Student: The target is the PH domain of mouse Rhotekin-2: ADAFAGFLNEQQTGKGLVGWRRLYCALRGGKLRCFYGPEEIEAKVEPALVVPIDKETRIQAVEKDSKKMHCFSVLSTAAGRAVSHIFAADSLADFQEWMGAFRQHFF

The starting nanobody, numbered sequentially along its chain, is: EVQLVESGGGLVQTGDSLRLSCAASGSIGGDGPRAWFRQAPGKQRELVARVDDKSNPPYADFAKVRFTISRDTAKQTVYLQMSSLRPEDTAVYYCAVYGESSRYWGQGTQVTVSS

Structure prediction before any mutation:
């Protein structure tokens, strides 16, 4: 079974605009795999986003000036490059669950 | 405020092809992906394919070889080209539009494949 899964909003930037997409994200096996919904897992399609979660990964609460609260950044290294993603949980409780799940994954 | 209308369904024979269309009207909440889903009698609705501007479209395993999803952004229309249809493809096919916080659905179009 997955260690932890749930919806997150993932920040999208492009052409000077900030937007969000809603993803169903599962933390398992040193990776955060994000889909547009659990039905994509059932369909066996590739995730929309895969973020490595290892000892080099840095996860920090962040404050954004948008309409989103409960934000955190995930800074990871892929192919020698640092890559940062901003997520927003739906509530403080969800945020705390995600932080706990990430912490458990490192141990 | 987003209205989605599917068309192109019908009764066909095994081996036939069909092209489904989904036209969107009204206000659009963003440039999020479009998708086709299907629901056979007695089964859960399942993803067929999704399309966006950033990557190759993902397909469910059953659709990878025989179906092609495409999008005409100017017409706000998404298509599903279905080839080599089989009786197990019989279902209501729905299109979906992904907004930032919600997903919008069409009414569905019936596809029936006889043996």
């Amino acid at each position: 079974a997955d260690a932890f899964a749930g919806f997150l909003n993932e920040q999208q930037t492009g052409k000077g605009l900030v937007g969000w997409r809603r993803l169903y994200c599962a933390l398992r096996g040193g990776k955060l795999r994000c889909f547009y919904g659990p039905e994509e897992i059932e369909a066996k399609v590739e995730p929309a986003l895969v973020v490595p979660i290892d000892k080099e990964t840095r996860i920090q609460a962040v404050e954004k000036d948008s309409k989103k609260m409960h934000c955190f950044s995930v800074l990871s290294t892929a192919a020698g490059r640092a890559v940062s993603h901003i997520f927003a949980a739906d509530s403080l409780a969800d945020f705390q669950e995600w932080m706990g799940a990430f912490r458990q994954h490192f141990f | 405020e987003v209205q989605l209308v599917e068309s192109g369904g019908g009764l066909v024979q095994t081996g036939d092809s069909l092209r489904l269309s989904c036209a969107a009207s009204g206000s659009i909440g963003g440039d999020g992906p479009r998708a086709w889903f299907r629901q056979a009698p007695g089964k859960q609705r399942e993803l067929v394919a999704r399309v966006d501007d950033k990557s190759n479209p993902p397909y469910a395993d059953f659709a990878k070889v025989r179906f092609t999803i495409s999008r005409d952004t100017a017409k706000q229309t998404v298509y599903l080209q279905m080839s080599s249809l089989r009786p197990e493809d019989t279902a209501v096919y729905y299109c979906a539009v992904y907004g930032e916080s919600s997903r919008y659905w069409g009414q569905g179009t019936q596809v029936t494949v006889s043996s």

Tutor: Every structure and binding change here is computed by a model, not measured.

Student: True or false: the binder mutation Y98E would impair recognition of the target.

Tutor: True, recognition is predicted to suffer badly. Y98, in the binder's CDR3 loop, rests against target Y36, and with glutamate there the binder cannot be placed reliably. A plausible cause is the new negative charge near target E39 and E40. The starting sequence remains our working design.

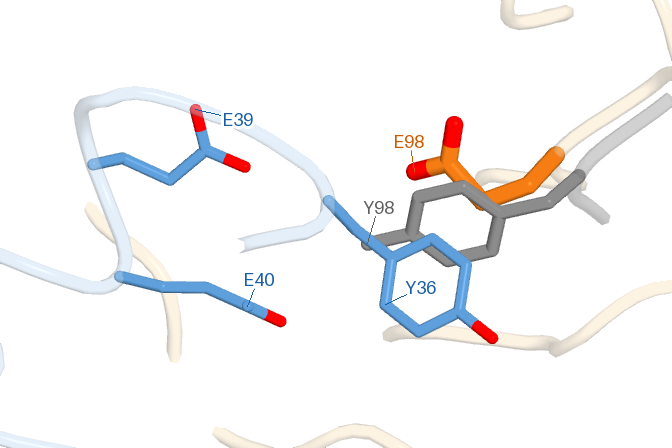
Y98E near target Y36, E39 and E40, with the old side chain gray, the new one orange and target residues blue. Only one of the repeated predictions is pictured each time, with dashes for its possible hydrogen bonds; only those that persist from model to model count as bonds in the text.

Student: Would R50I strengthen the binder's grip?

Tutor: No, the predicted grip is far weaker. R50, in the binder's CDR2, lies against target Y36 and forms a salt bridge with target E40. Isoleucine is shorter and cannot pair with an acid, which may be why no dependable pose emerges. We keep arginine.

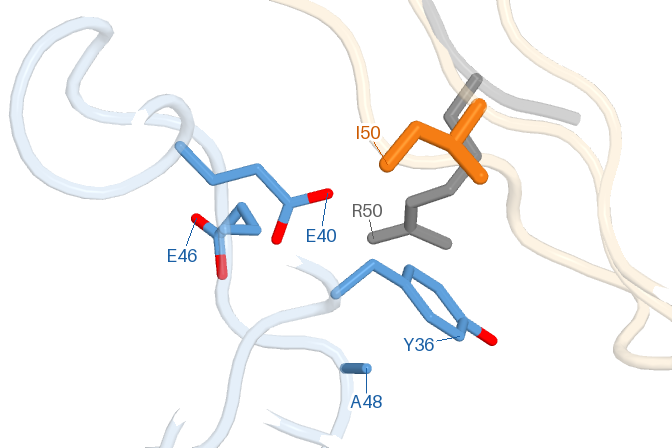
R50I beside target Y36, E40, E46 and A48.

Student: Is the P58E variant predicted to bind more strongly?

Tutor: No, it appears comparable. P58, in the binder's CDR2, touches target V45. Glutamate keeps that contact, reaches target E46 and hydrogen bonds to its backbone, while binder R50 gains packing against target E40 and its own bond to the E46 backbone. The extra contacts bring no clear benefit, so P58E is not carried forward.

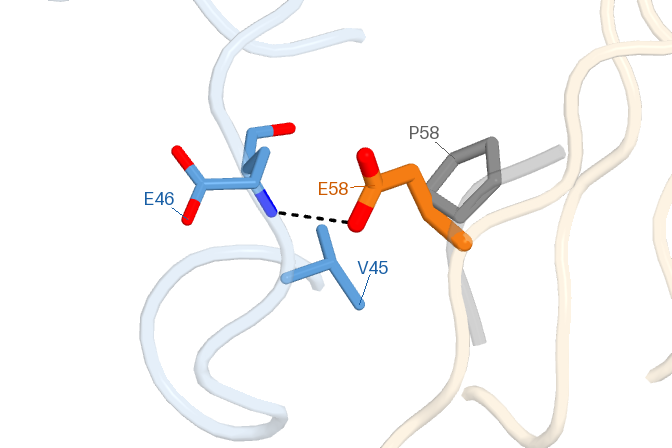
P58E with target V45 and E46.

Student: Describe how the E100Y variant binds compared with the working design.

Tutor: It is predicted to bind more weakly. E100, in the binder's CDR3, hydrogen bonds to the backbone of target W20, on a strand. Tyrosine leans against W20 but loses that bond. Packing seems a poor substitute for this polar contact, even with binder R50 now settling against target E40. Glutamate stays.

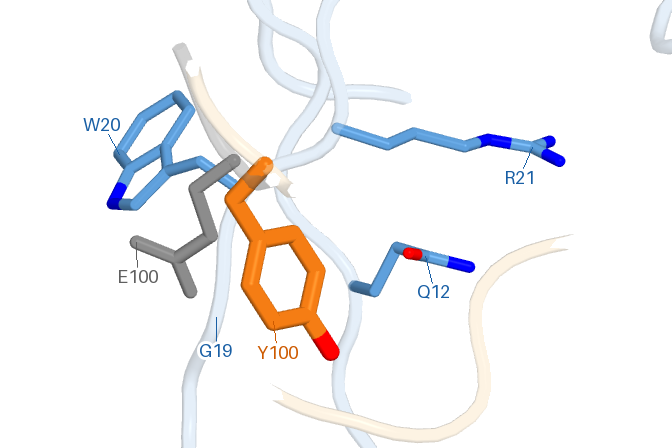
E100Y among target Q12, G19, W20 and R21.

Student: Does R50E give the target a stronger partner than the working design?

Tutor: No, a far weaker one by prediction, so we drop it. Where binder R50 meets target Y36 and pairs with target E40, the variant has no trustworthy bound arrangement. Reversing the charge would set one acid against another, probably turning attraction into repulsion.

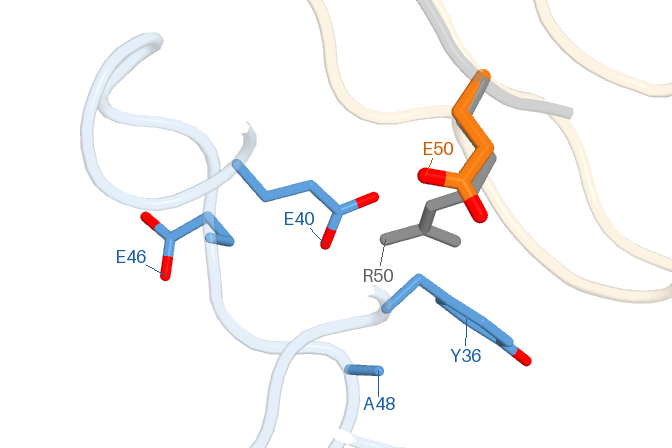
R50E laid onto the earlier design's pose, with target Y36, E40, E46 and A48.

Student: Should I worry about what P33A does to binding?

Tutor: No, it is predicted to enhance it. At this CDR1 position, proline and alanine both sit against target Y36. Elsewhere, binder R50 gains a hydrogen bond to the backbone of target E46 and binder K54 meets target R21, while binder D61 leaves target K44. Removing proline's rigid ring may let the neighbouring loops settle better. The P33A variant becomes the working design.

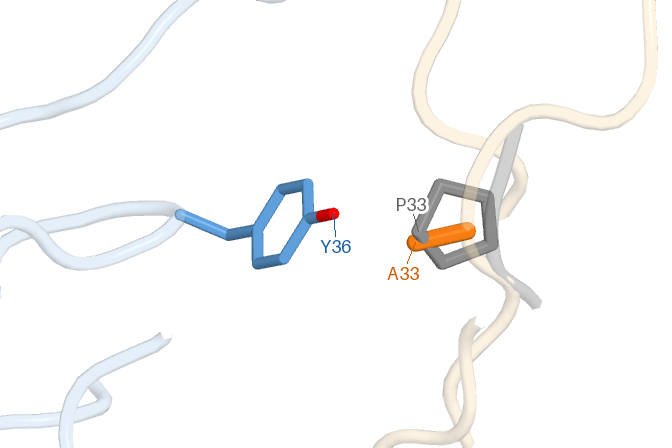
P33A next to target Y36.

Student: True or false: E100W would impair recognition of the target.

Tutor: True, and the predicted loss is large. In the working design, E100 both touches target W20 and bonds to its backbone. Tryptophan spreads over target G19 and W20 but gives up the hydrogen bond. As with tyrosine, an aromatic surface apparently cannot make up for it, and we keep E100.

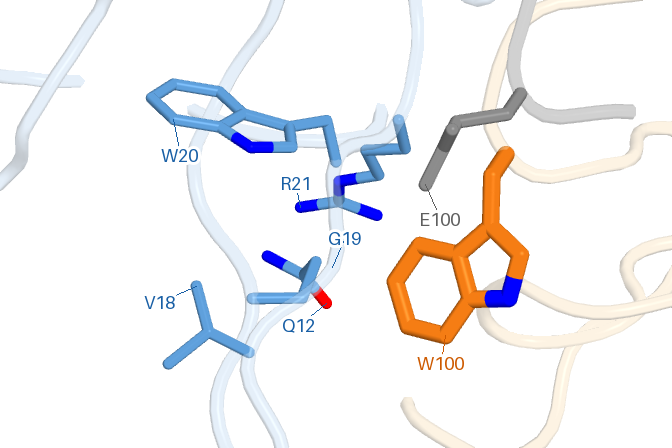
E100W among target Q12, V18, G19, W20 and R21.

Student: Would A33S tighten the binder's hold?

Tutor: No, it weakens the modelled hold. Serine keeps alanine's contact with target Y36 and adds a hydrogen bond to it. However, binder R50 loses its bond to the target E46 backbone, and binder K54 loses target R21. Those contacts arrive with P33A, so the new local bond may come at the expense of the wider fit. Alanine stays.

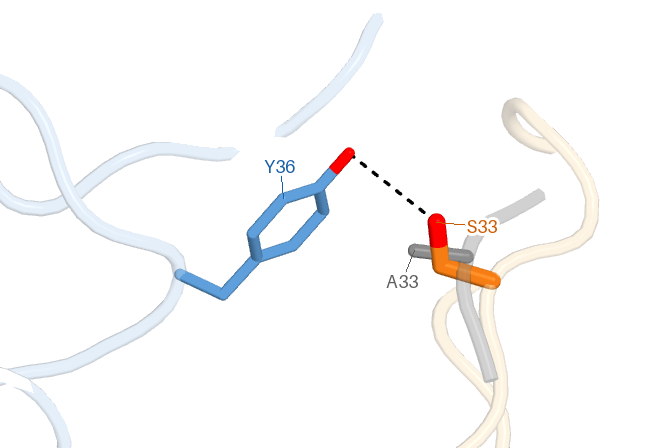
A33S next to target Y36.

Student: Is the R50Q variant expected to bind more strongly?

Tutor: No, it is expected to bind far more weakly. Binder R50 now engages target Y36, E40 and the E46 backbone, whereas glutamine yields no convincing pose. Glutamine can donate hydrogen bonds but is shorter and neutral, which suggests that polarity alone is insufficient. The working design is unchanged.

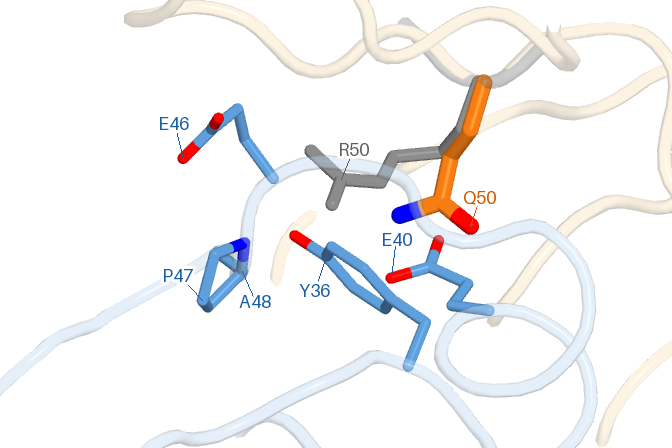
R50Q laid onto the earlier design's pose, with target Y36, E40 and E46 to A48.

Student: How does the K54L variant bind compared with the working design?

Tutor: More weakly, according to the prediction, so we keep lysine. K54, in the binder's CDR2, lies along target R21, while leucine finds no lasting contact. Lysine and arginine are both positive, so this is packing rather than a salt bridge, and leucine may simply lack the reach.

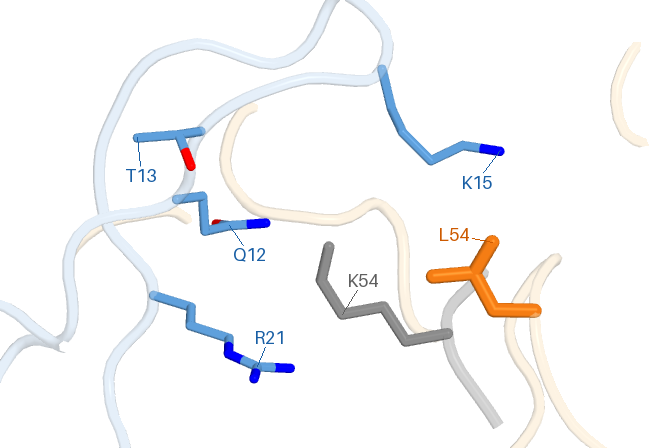
K54L near target Q12, T13, K15 and R21.

Student: Can you tell me whether Y98T gives the target a stronger partner?

Tutor: It gives an equivalent one in the prediction. Threonine still touches target Y36, as tyrosine does, and binder D52 gains contact with Y36 and a salt bridge to target R21, which may compensate for the smaller side chain. The ring thus seems dispensable, supporting charge as the trouble with Y98E. With no clear gain, Y98 stays.

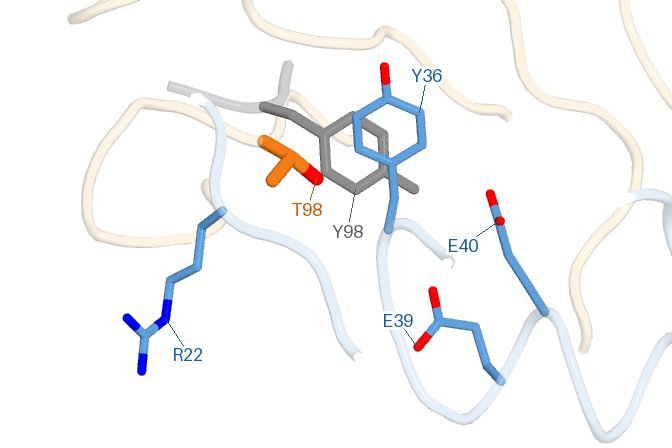
Y98T with target R22, Y36, E39 and E40.

Student: Is R50K any cause for concern?

Tutor: Yes, binding is predicted to worsen sharply, and we keep R50. Lysine preserves the positive charge, yet the binder has no reliable placement. Arginine's flat guanidinium group offers a broad face and hydrogen bonds in several directions. Lysine's amine probably cannot serve target Y36, E40 and the E46 backbone at once.

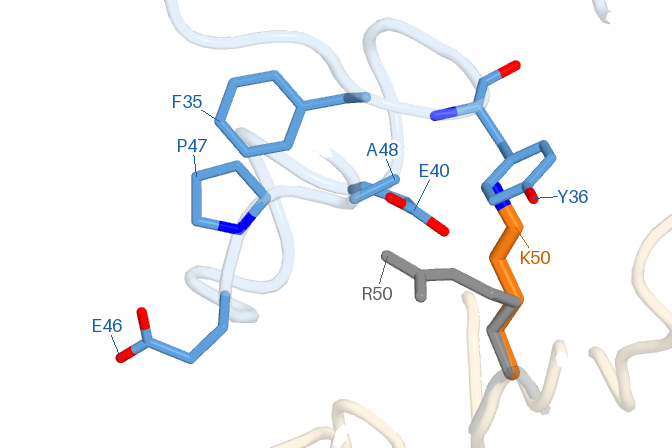
R50K laid onto the earlier design's pose, with target F35, Y36, E40 and E46 to A48.

Student: True or false: R50G would impair recognition of the target.

Tutor: True, predicted recognition falls steeply, and the mutation is set aside. Glycine has no side chain to replace arginine's contacts with target Y36, E40 and E46, and the pose becomes uncertain. Since glycine adds neither bulk nor charge, losing arginine seems damaging in itself.

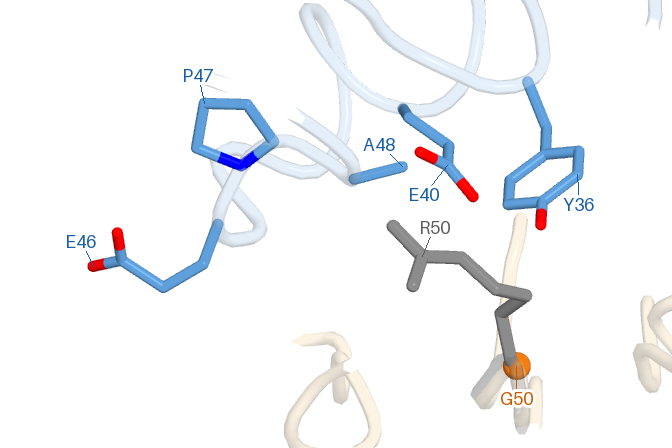
R50G laid onto the earlier design's pose, with target Y36, E40 and E46 to A48.

Student: Would R50N strengthen the grip on the target?

Tutor: No, the computed grip is much weaker, again without a credible pose. Asparagine is a neutral amide, shorter even than glutamine, and presumably cannot span target Y36, E40 and E46 as arginine does. R50 remains.

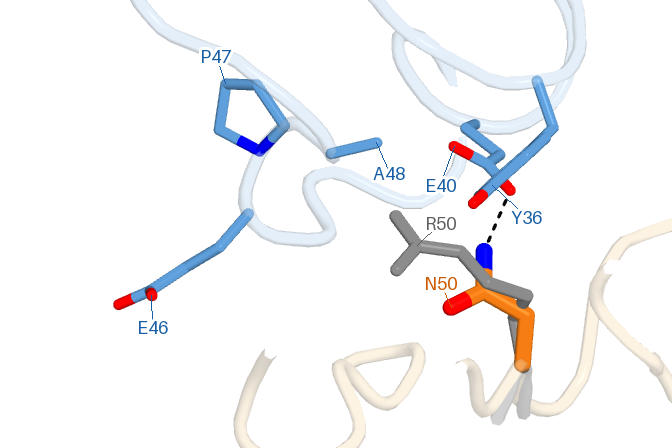
R50N beside target Y36, E40 and E46 to A48.

Student: Is the R103D variant predicted to bind more strongly?

Tutor: No, it appears comparable. R103, in the binder's CDR3, forms a salt bridge with target E39 and a hydrogen bond to the target Y36 backbone. Aspartate makes no persistent contact, and the contacts do not explain why that costs so little. We keep R103, though a visible salt bridge is evidently not always a necessary one.

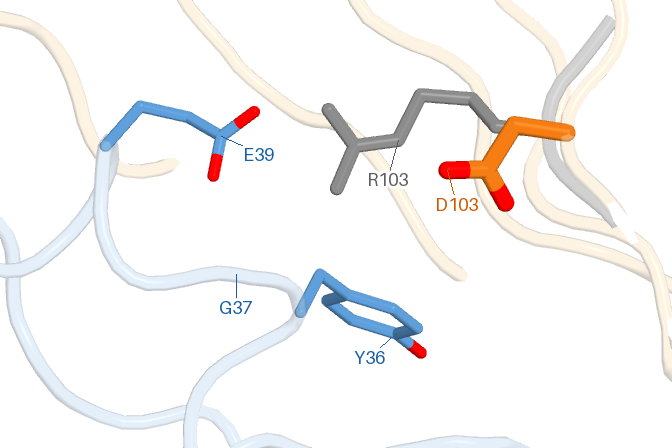
R103D near target Y36, G37 and E39.

Student: Describe how the P58A variant binds relative to the working design.

Tutor: It is predicted to bind more tightly. Proline rests on target V45, whereas alanine only grazes V45 and E46. The gains appear in the binder's framework: L47 reaches target E39, and D61 touches target K44 and forms a hydrogen bond with target A43, backbone to backbone. Binder K54 loses target R21. A smaller residue may let the framework sit closer to the target's helix. P58A joins P33A in the working design.

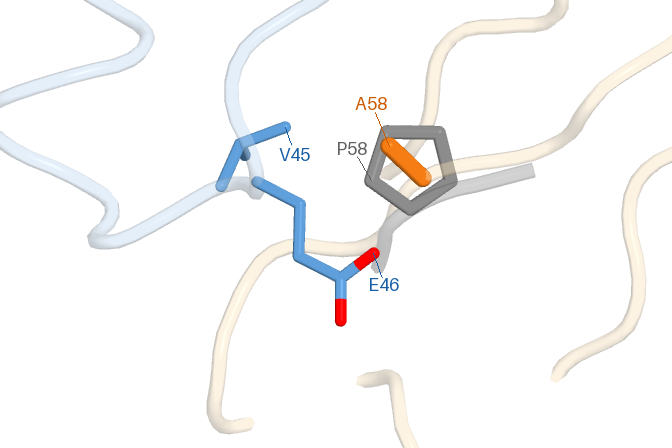
P58A with target V45 and E46.

Student: Does A58F give the target a stronger partner than that?

Tutor: No, the prediction is a far weaker one. Phenylalanine presses on target V45 and E46, which alanine hardly reaches, and binder R50 gains packing against target E40, but binder L47 loses target E39. The bulky, rigid ring may prop the framework away, where a flexible glutamate can adjust. Alanine stays.

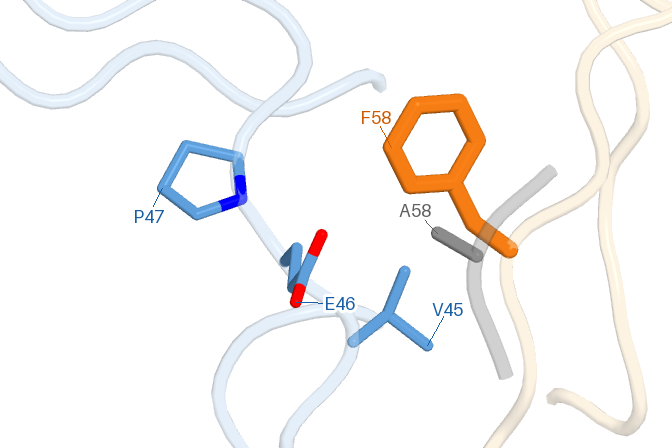
A58F with target V45, E46 and P47.

Student: Which design comes out best overall?

Tutor: The one carrying P33A and P58A. It is predicted to bind far better than the start, and its interface is modelled with confidence.

Its sequence is: EVQLVESGGGLVQTGDSLRLSCAASGSIGGDGARAWFRQAPGKQRELVARVDDKSNPAYADFAKVRFTISRDTAKQTVYLQMSSLRPEDTAVYYCAVYGESSRYWGQGTQVTVSS

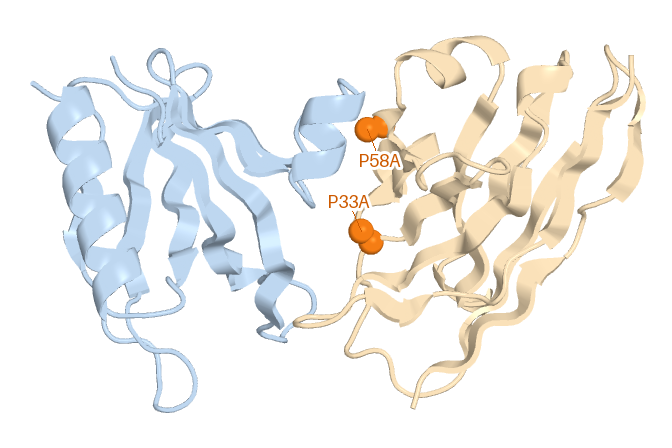
The final complex, with the target pale blue, the binder pale orange and the side chains changed by P33A and P58A as orange spheres.

Student: What does this target want from a binder?

Tutor: The predictions favor a binder that surrounds target Y36, here with A33, R50, D52 and Y98. Above all they favor arginine at binder position 50, which also reaches target E40, A48 and the E46 backbone. Every replacement tried, even lysine, fares far worse. At binder position 100 they favor glutamate, bonded to the target W20 backbone, over large aromatics.

Binder positions 33 and 58 do best with alanine, apparently because it lets other residues fit. Avoid serine at 33 and phenylalanine at 58, despite their added local contacts. Position 98 accepts tyrosine or threonine but not glutamate. Lysine does better than leucine at 54, although its contact is absent from the best design, and 103 tolerates a charge reversal.

The binder's F37, L47 and D61 cover the target's stretch from E39 to V45, while binder D31 pairs with target K15 and binder D53 bonds to target Q12, but no variant tests these positions. Overall, the predictions favor keeping R50 and E100 and using small, nonpolar side chains at 33 and 58.